Shaping a nanobody against CbiX

How does a binder grip a surface where a helix runs through a loop into a strand, mixing charged groups, greasy side chains and exposed backbone? Each polar group it covers gives up water and needs a partner in return. That was the problem facing a nanobody against the cobalamin biosynthesis protein CbiX from Pseudomonadota. All structures and binding outcomes here were computed, not measured.

The target sequence: MKGILLFGHGARNPAWALPFERIRQAILATDAAALVEPGFLELMRPTFAEGIDTLVGQGATEIVVVPIFVAGGGHVNKDLPPLADQAMTRHAGLIIRLAPPVGEAAPVLAAMADYALNVVPFE

The starting nanobody: QLQLVESGGGLVQAGGSLRLSCTASGSTGGMGWFRQGPGKEREFVASISEDGSSTYYADSVKGRFTISRDNAKNTLYLQMNSLKSEDTAVYYCAALKWDPDKYLRRHWGKGTRVTVSS

The predicted pose of the binder on its target:
């Protein structure tokens, strides 16, 4: 069973989690049986480990981690790989794949460009 | 290519002890031991994090087996005490390593046989 972990940095402001819940609901609207959870690096629950544990408890045996970041570097390159290693060490049957950050995906870039062109009409 | 070589298996009396070793050809992430008994599926025994700070055990071996690693030697150990006939199995070393296509993969040794006689 395939699971999706929506990975974010986290923030003290609870509103930071709202876009993650909206993405999660959009996925469920397309596939109601999808296994999808958020996981945050710090400052918010669920943590990465907690999100992984929830997906495994739901029957996930392969998890794709989707970093909700405009670009790679920093936390994606440094902090995420050890978290995945620790999760697979803890869950003997688990396979984890790291997807590129969403900001590197062509469809996401196209949507961002379209938004930028149409958000305020030029006069 | 990562290679894992187990050693230390053999025949031992119930109640006895045995120490398994596994040497990796290079650095790894988390490591662990699995076993496959006669007519059974491969099952988890124990695992240890890359830096050795976290260990995990199957309930059937908790308190009797101790996993450890020496990263300077790229070597994983399993100290098995108070052995029971149900511990008879081929024991496999496993190690985590990232591949170029960003999968974290579990690599396997060829196994070492442990036979516990009554």
């Amino acid at each position: 069973m395939k699971g999706i972990l929506l990975f974010g940095h986290g923030a003290r402001n609870p509103a930071w989690a709202l876009p993650f819940e909206r993405i999660r609901q959009a996925i469920l609207a397309t596939d109601a049986a999808a296994l999808v959870e958020p996981g945050f690096l710090e400052l918010m629950r669920p943590t990465f480990a907690e999100g992984i544990d929830t997906l495994v408890g739901q029957g996930a045996t392969e998890i794709v981690v989707v970093p909700i970041f405009v670009a790679g570097g920093g936390h994606v390159n440094k902090d995420l790989p050890p978290l995945a290693d620790q999760a697979m060490t803890r869950h003997a049957g688990l396979i984890i794949r790291l997807a590129p950050p969403v900001g590197e995906a062509a469809p996401v870039l196209a949507a961002m460009a379209d938004y930028a062109l149409n958000v305020v009409p030029f006069e | 290519q990562l290679q894992l070589v187990e050693s230390g298996g053999g025949l031992v009396q119930a109640g006895g002890s045995l120490r398994l070793s596994c040497t990796a050809s290079g650095s790894t992430g988390g490591m662990g031991w699995f076993r496959q008994g006669p007519g059974k599926e491969r099952e988890f025994v124990a695992s240890i994090s890359e830096d050795g700070s976290s260990t995990y055990y199957a309930d059937s071996v908790k308190g009797r087996f101790t996993i450890s690693r020496d990263n300077a030697k790229n070597t994983l150990y399993l100290q098995m005490n108070s052995l029971k006939s149900e511990d008879t199995a081929v024991y496999y070393c496993a190690a985590l390593k990232w591949d170029p296509d960003k999968y974290l993969r579990r690599h396997w040794g060829k196994g070492t046989r442990v036979t516990v006689s009554s």

Numbering ran sequentially along each chain, without an antibody scheme. Each design was built on the best so far, the baseline.

The first design combined I48H, K102L and Y103V. Binder Tyr103 had rested against target Arg97, while Ile48 and Lys102 only grazed the target. In this variant, predicted recognition was poorer. No reliable bound arrangement emerged, and no single swap could be blamed.

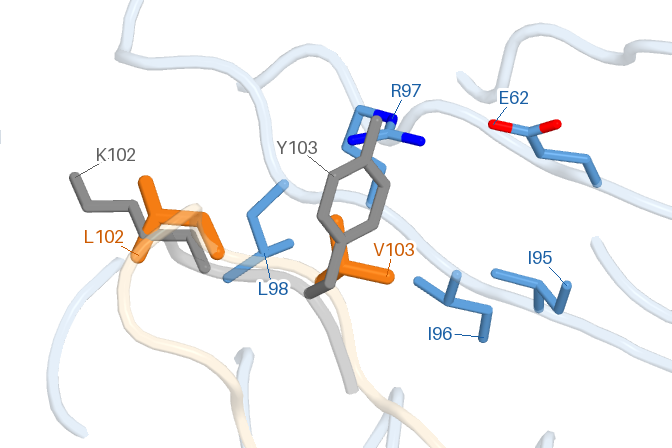
Y103V and K102L, with old side chains gray, new ones orange, and target residues, including Ile96, Arg97 and Leu98, blue. Only one of the repeated predictions is pictured each time, with dashes for its possible hydrogen bonds; the text goes by what most predictions agree on, which may be fewer bonds.

Next came Y56I and K102D. Binder Tyr56 had lain against target Thr89 and Arg90, with Lys102 skimming the target strand. The predicted change in binding was a large decrease. The complex was left uncertain; losing the aromatic ring or reversing the charge might have been responsible.

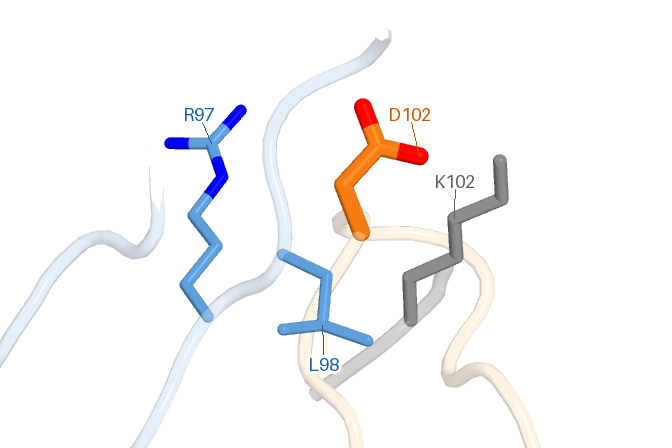
K102D beside target Arg97 and Leu98.

G30N, W98I and R106L followed. Binder Gly30 had hydrogen-bonded through its backbone to target Asp85, Trp98 had covered target Pro81, Ala84 and Leu98, and Arg106 had bonded to target backbone at Met88, His91 and Ala92. With these swaps in, predicted affinity fell steeply. No dependable pose remained, perhaps partly because leucine's side chain cannot make arginine's hydrogen bonds.

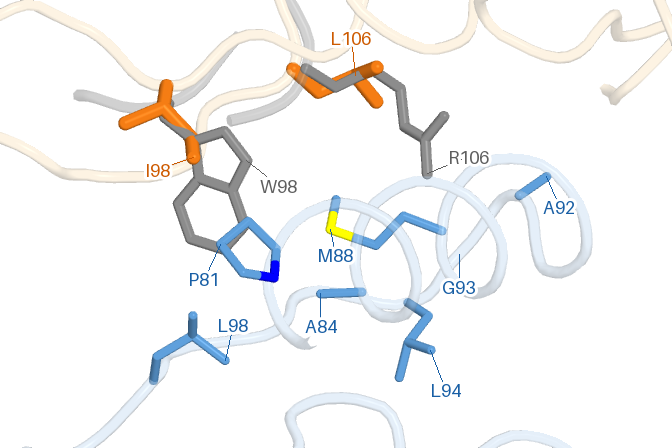
R106L and W98I, overlaid on the earlier pose, near target Pro81, Met88, Ala92 and Leu98.

G29K changed a binder glycine that just brushed target Asp85. The modelled hold became much looser, with no clear placement. Lysine near aspartate sounds attractive, but this position may have needed glycine's compactness or flexibility.

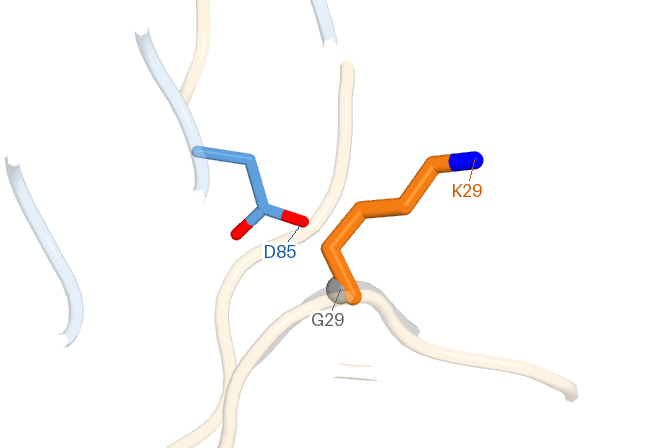
G29K beside target Asp85.

Another design joined G30S, S47Y and L104V. Binder Gly30 and Ser47 had bonded to target Asp85 and Thr89, respectively; Leu104 had leaned on the target helix and paired backbones with target Ile96. Predicted recognition was far poorer. Without a trustworthy structure, the cause stayed open.

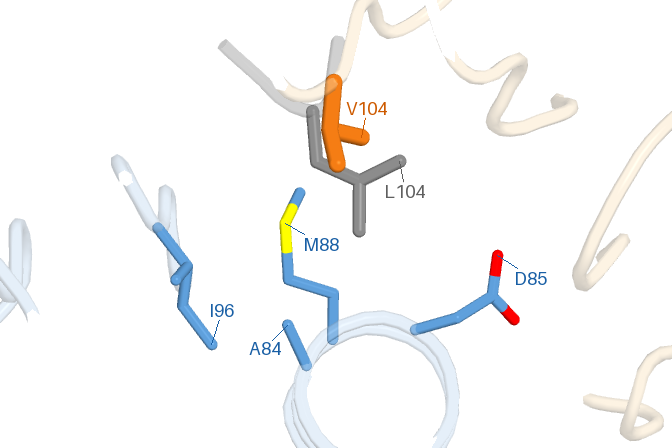
L104V, overlaid on the earlier pose, among target Ala84, Asp85, Met88 and Ile96.

E50N, Y103N and L104N replaced a binder glutamate near the like charge of target Asp85, the tyrosine on target Arg97, and that same leucine. Computed binding showed essentially no change, and the baseline stayed. Binder Asn50 had no steady partner, Asn103 touched target Arg97 and bonded to target Leu98's backbone, and Asn104 kept only target Met88. Relieved repulsion may have offset lost contacts.

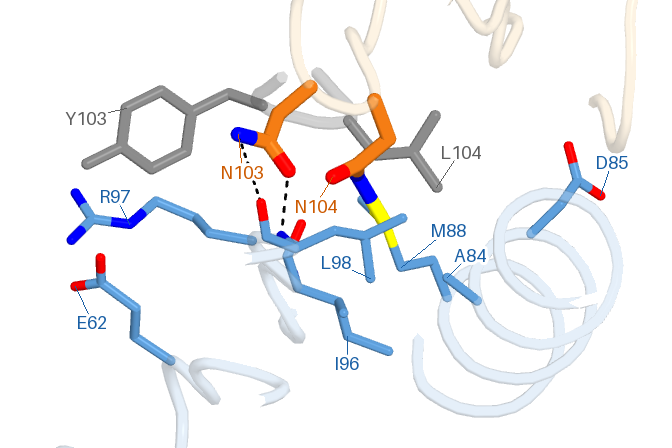
L104N and Y103N near target Met88, Arg97 and Leu98.

I48P altered a binder isoleucine that scarcely reached target Thr89. With proline there, predicted affinity dropped sharply, and no convincing complex formed. Proline lacks a backbone NH and may have distorted the nanobody's framework.

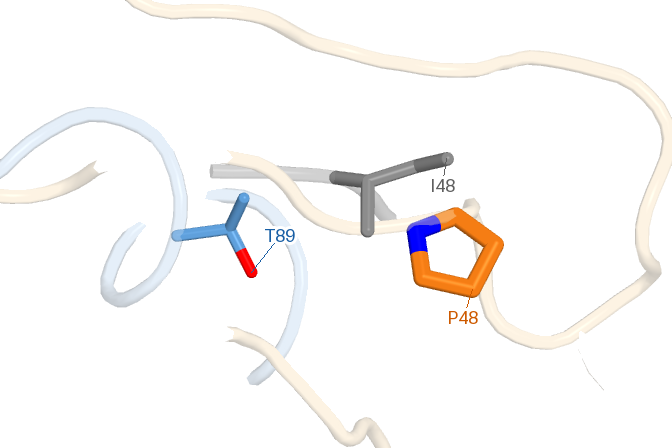
I48P beside target Thr89.

Then came L96N and Y103T. Binder Leu96 had sat against target Asp85, Met88 and Thr89, and Tyr103 against target Arg97. The modelled hold was tighter, making this the baseline. Binder Asn96 hydrogen-bonded to both backbone and side chain of target Asp85 while still touching Met88; Thr103 only skimmed the target strand. Giving aspartate a polar partner plausibly helped, though the swaps were not separated.

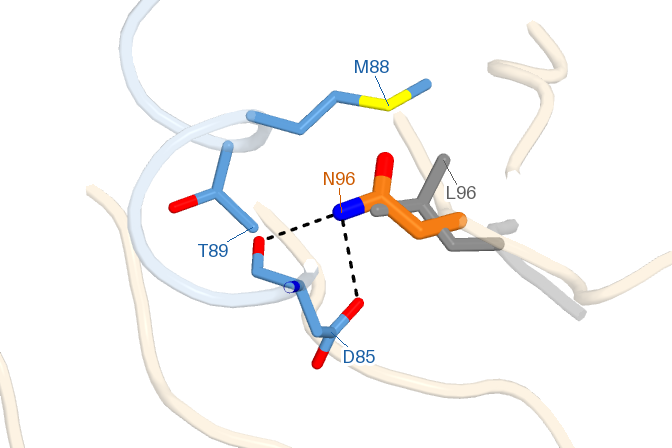
L96N among target Asp85, Met88 and Thr89.

T103W enlarged that lightly engaged binder threonine. In this variant, predicted recognition was far poorer. The tryptophan lay across target Ile95, Ile96 and Arg97, while binder Phe34 lost target His91. Those contacts did not readily explain so large a drop.

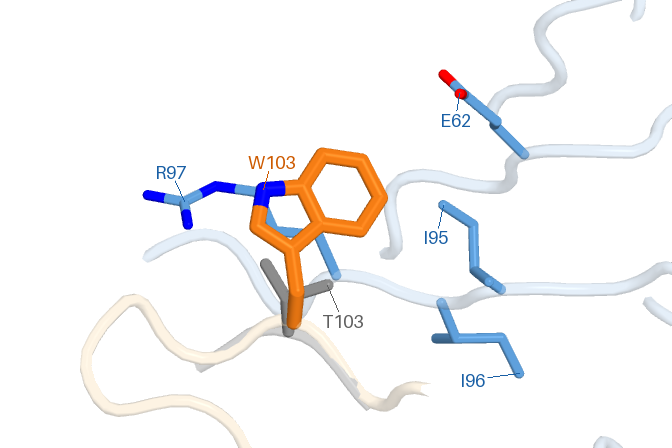
T103W beside target Ile95, Ile96 and Arg97.

K102W replaced a binder lysine whose backbone now paired with that of target Leu98. The predicted change in binding was a decrease. Tryptophan kept the pairing and added packing there, but binder Phe34, Phe44 and Ser47 lost interactions with target His91, Arg90 and Thr89, suggesting that the nanobody had shifted.

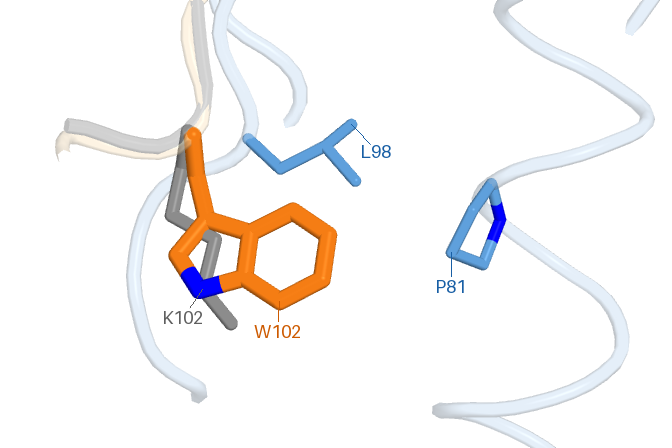
K102W near target Pro81 and Leu98.

N96P, R105K and R106Q came together. Binder Asn96 had bonded to target Asp85, Arg105 had grazed target Met88 and Ile95, and Arg106 had bonded to target backbone at Met88 and His91. With these swaps in, predicted affinity rose, and all were carried forward. Binder Pro96 touched the helix without hydrogen bonds, Lys105 settled against target Ile95, and Gln106 kept arginine's bonds. A neutral donor apparently sufficed there.

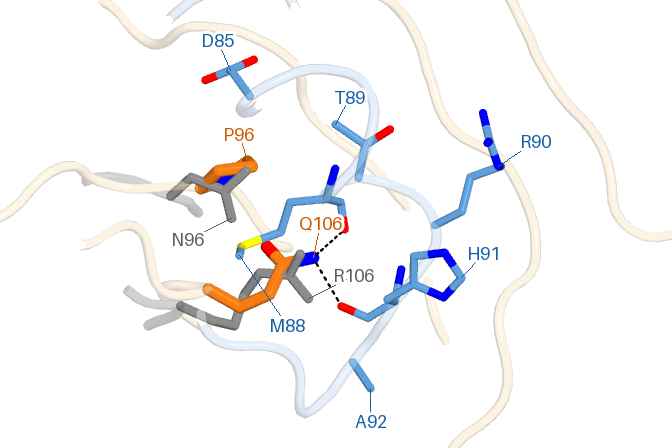
R106Q and N96P near target Asp85, Met88 and His91.

K102W and Q106F changed binder residues that both bonded to target backbone, the lysine at Leu98 and the glutamine at Met88 and His91. The modelled hold was much looser, and the pose unresolved. Phenylalanine's ring could not supply those bonds, a plausible cost, although K102W had already hurt alone.

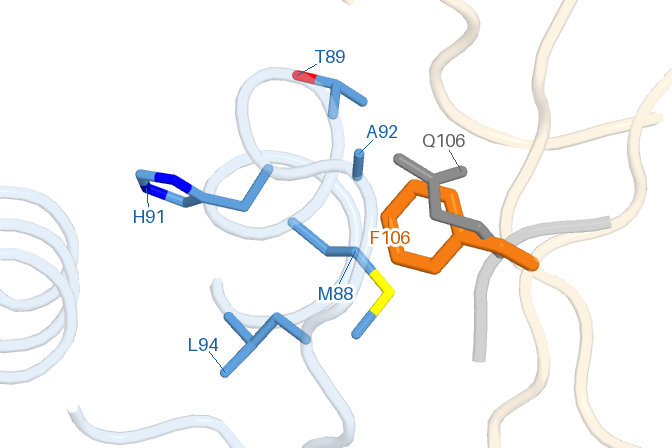
Q106F, overlaid on the earlier pose, near target Met88, His91 and Ala92.

G30S, M31N and T103I were next. Binder Gly30 had bonded to target Asp85, Met31 had brushed target Thr89, and Thr103 now bonded to target Arg97. Predicted recognition was far poorer. Binder Ser30 bonded to target Gln86 instead, Asn31 remained peripheral, Ile103 kept only packing, and Gln106 lost its bond to target His91. The disrupted hydrogen bonds may have outweighed the new contacts.

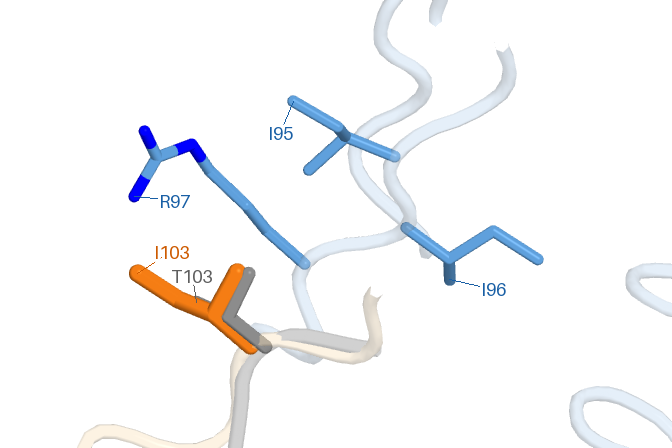
T103I beside target Ile95, Ile96 and Arg97.

P96N put asparagine back where the binder's proline rested on target Asp85, Met88 and Thr89. Computed binding showed an increase, and this became the baseline. Binder Asn96 again bonded to target Asp85's backbone and side chain, and Gln106 also reached target Gly93's backbone. This lone swap supported a polar partner for the aspartate, and suggested that the earlier gain had come from R105K, R106Q or both.

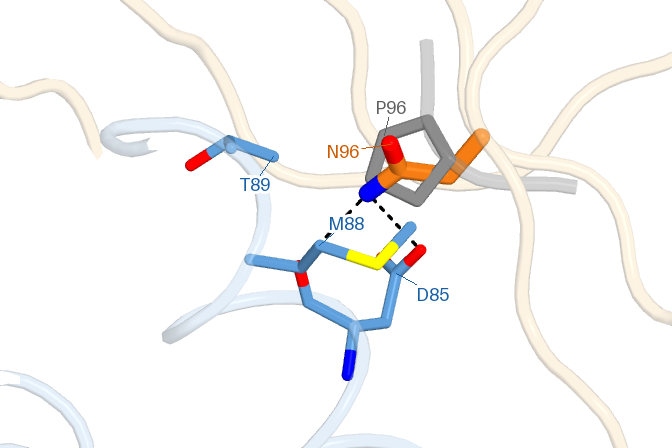
P96N among target Asp85, Met88 and Thr89.

W98N exchanged the binder tryptophan lying over target Pro81, Ala84 and Leu98. With asparagine there, predicted affinity fell steeply. The new residue made no lasting contact, presumably being too small and polar for this hydrophobic patch.

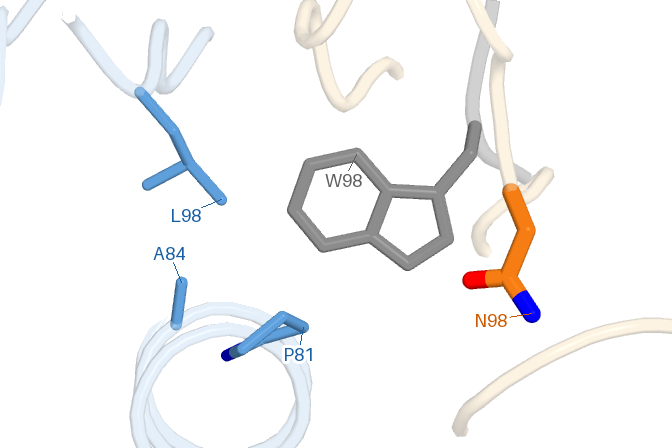
W98N near target Pro81, Ala84 and Leu98.

G30S, N96V and Q106K changed the binder's glycine and asparagine, both bonded to target Asp85, and its glutamine, bonded to target backbone around the loop. The modelled hold was much looser. Binder Ser30 still bonded to the aspartate and Lys106 to target backbone, but Val96 offered only packing, and Trp98 lost target Ala84. Losing asparagine's bonds probably contributed.

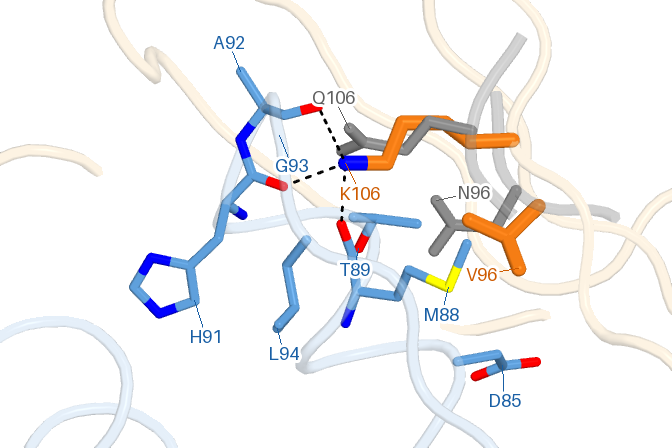
Q106K and N96V near target Asp85, Met88, His91 and Ala92.

G30N, N96L and Q106R replaced those same partners of the target's aspartate and loop. Predicted recognition was far poorer, with no credible pose. Two swaps restored starting residues, possibly undoing earlier gains, but their effects could not be separated from that of G30N.

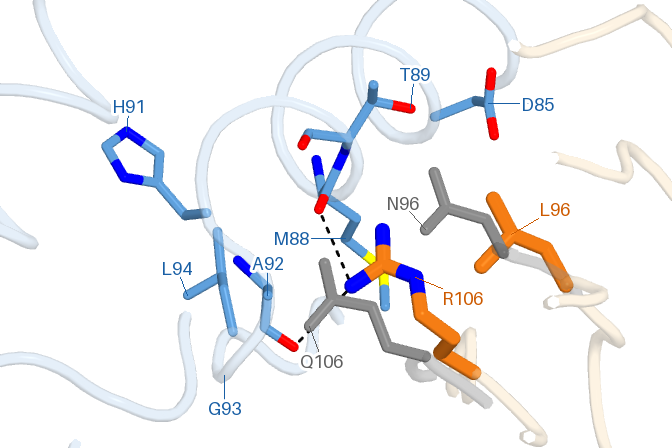
Q106R and N96L near target Asp85, Met88, His91 and Gly93.

S47L replaced a binder serine that touched and hydrogen-bonded to target Thr89. The predicted change in binding was a large decrease. Leucine pressed against target Thr89 and Arg90 without that bond, although binder Asn96 gained one to the threonine. A small hydroxyl side chain seemed to suit this spot better.

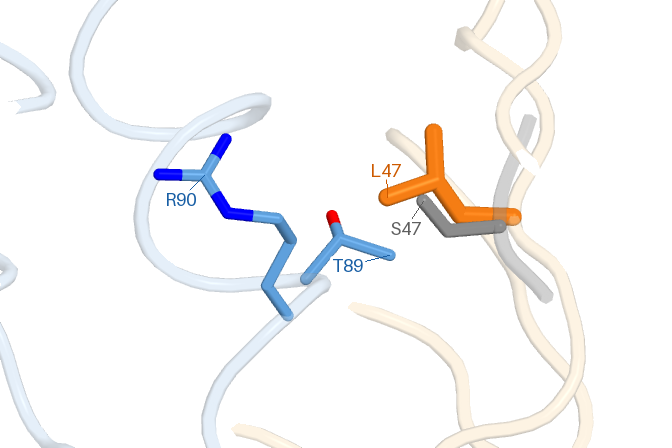
S47L beside target Thr89 and Arg90.

The best design overall was the baseline reached with P96N. It differed from the start by L96N, Y103T, R105K and R106Q, and was predicted to bind far better, with a confidently modelled interface.

Its sequence: QLQLVESGGGLVQAGGSLRLSCTASGSTGGMGWFRQGPGKEREFVASISEDGSSTYYADSVKGRFTISRDNAKNTLYLQMNSLKSEDTAVYYCAANKWDPDKTLKQHWGKGTRVTVSS

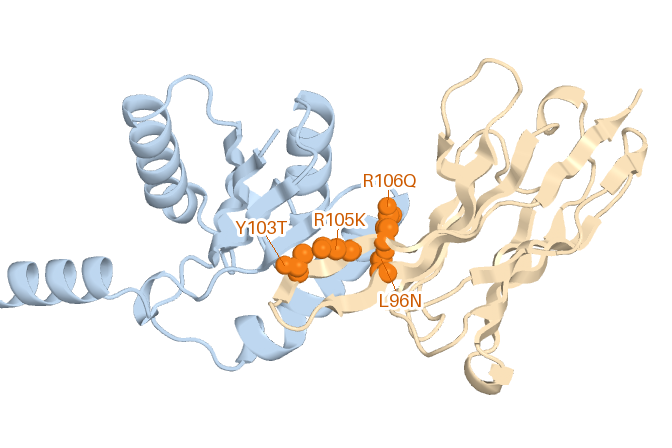
The final complex, with the target pale blue, the binder pale orange and side chains differing from the start as orange spheres.

So what did this target want? Along its helix, the predictions favored binder Asn96 as a polar partner for target Asp85, a small Ser47 bonding to target Thr89, and the broad ring of Trp98 over target Pro81, Ala84 and Leu98. Around the loop, they favored a donor such as binder Gln106 for target backbone at Met88, His91 and Gly93. Along the strand, the best design paired backbones through binder Lys102 and Leu104, with Thr103 on target Arg97 and Lys105 on target Ile95.

In the binder, the predictions argued against lysine at 29, leucine at 47, proline at 48, asparagine at 98, and tryptophan at 102 or 103. Keeping Gly30 also looked prudent, though it was never changed alone. Overall, they favored covering the hydrophobic patch and matching the nearby polar groups over simply adding bulk.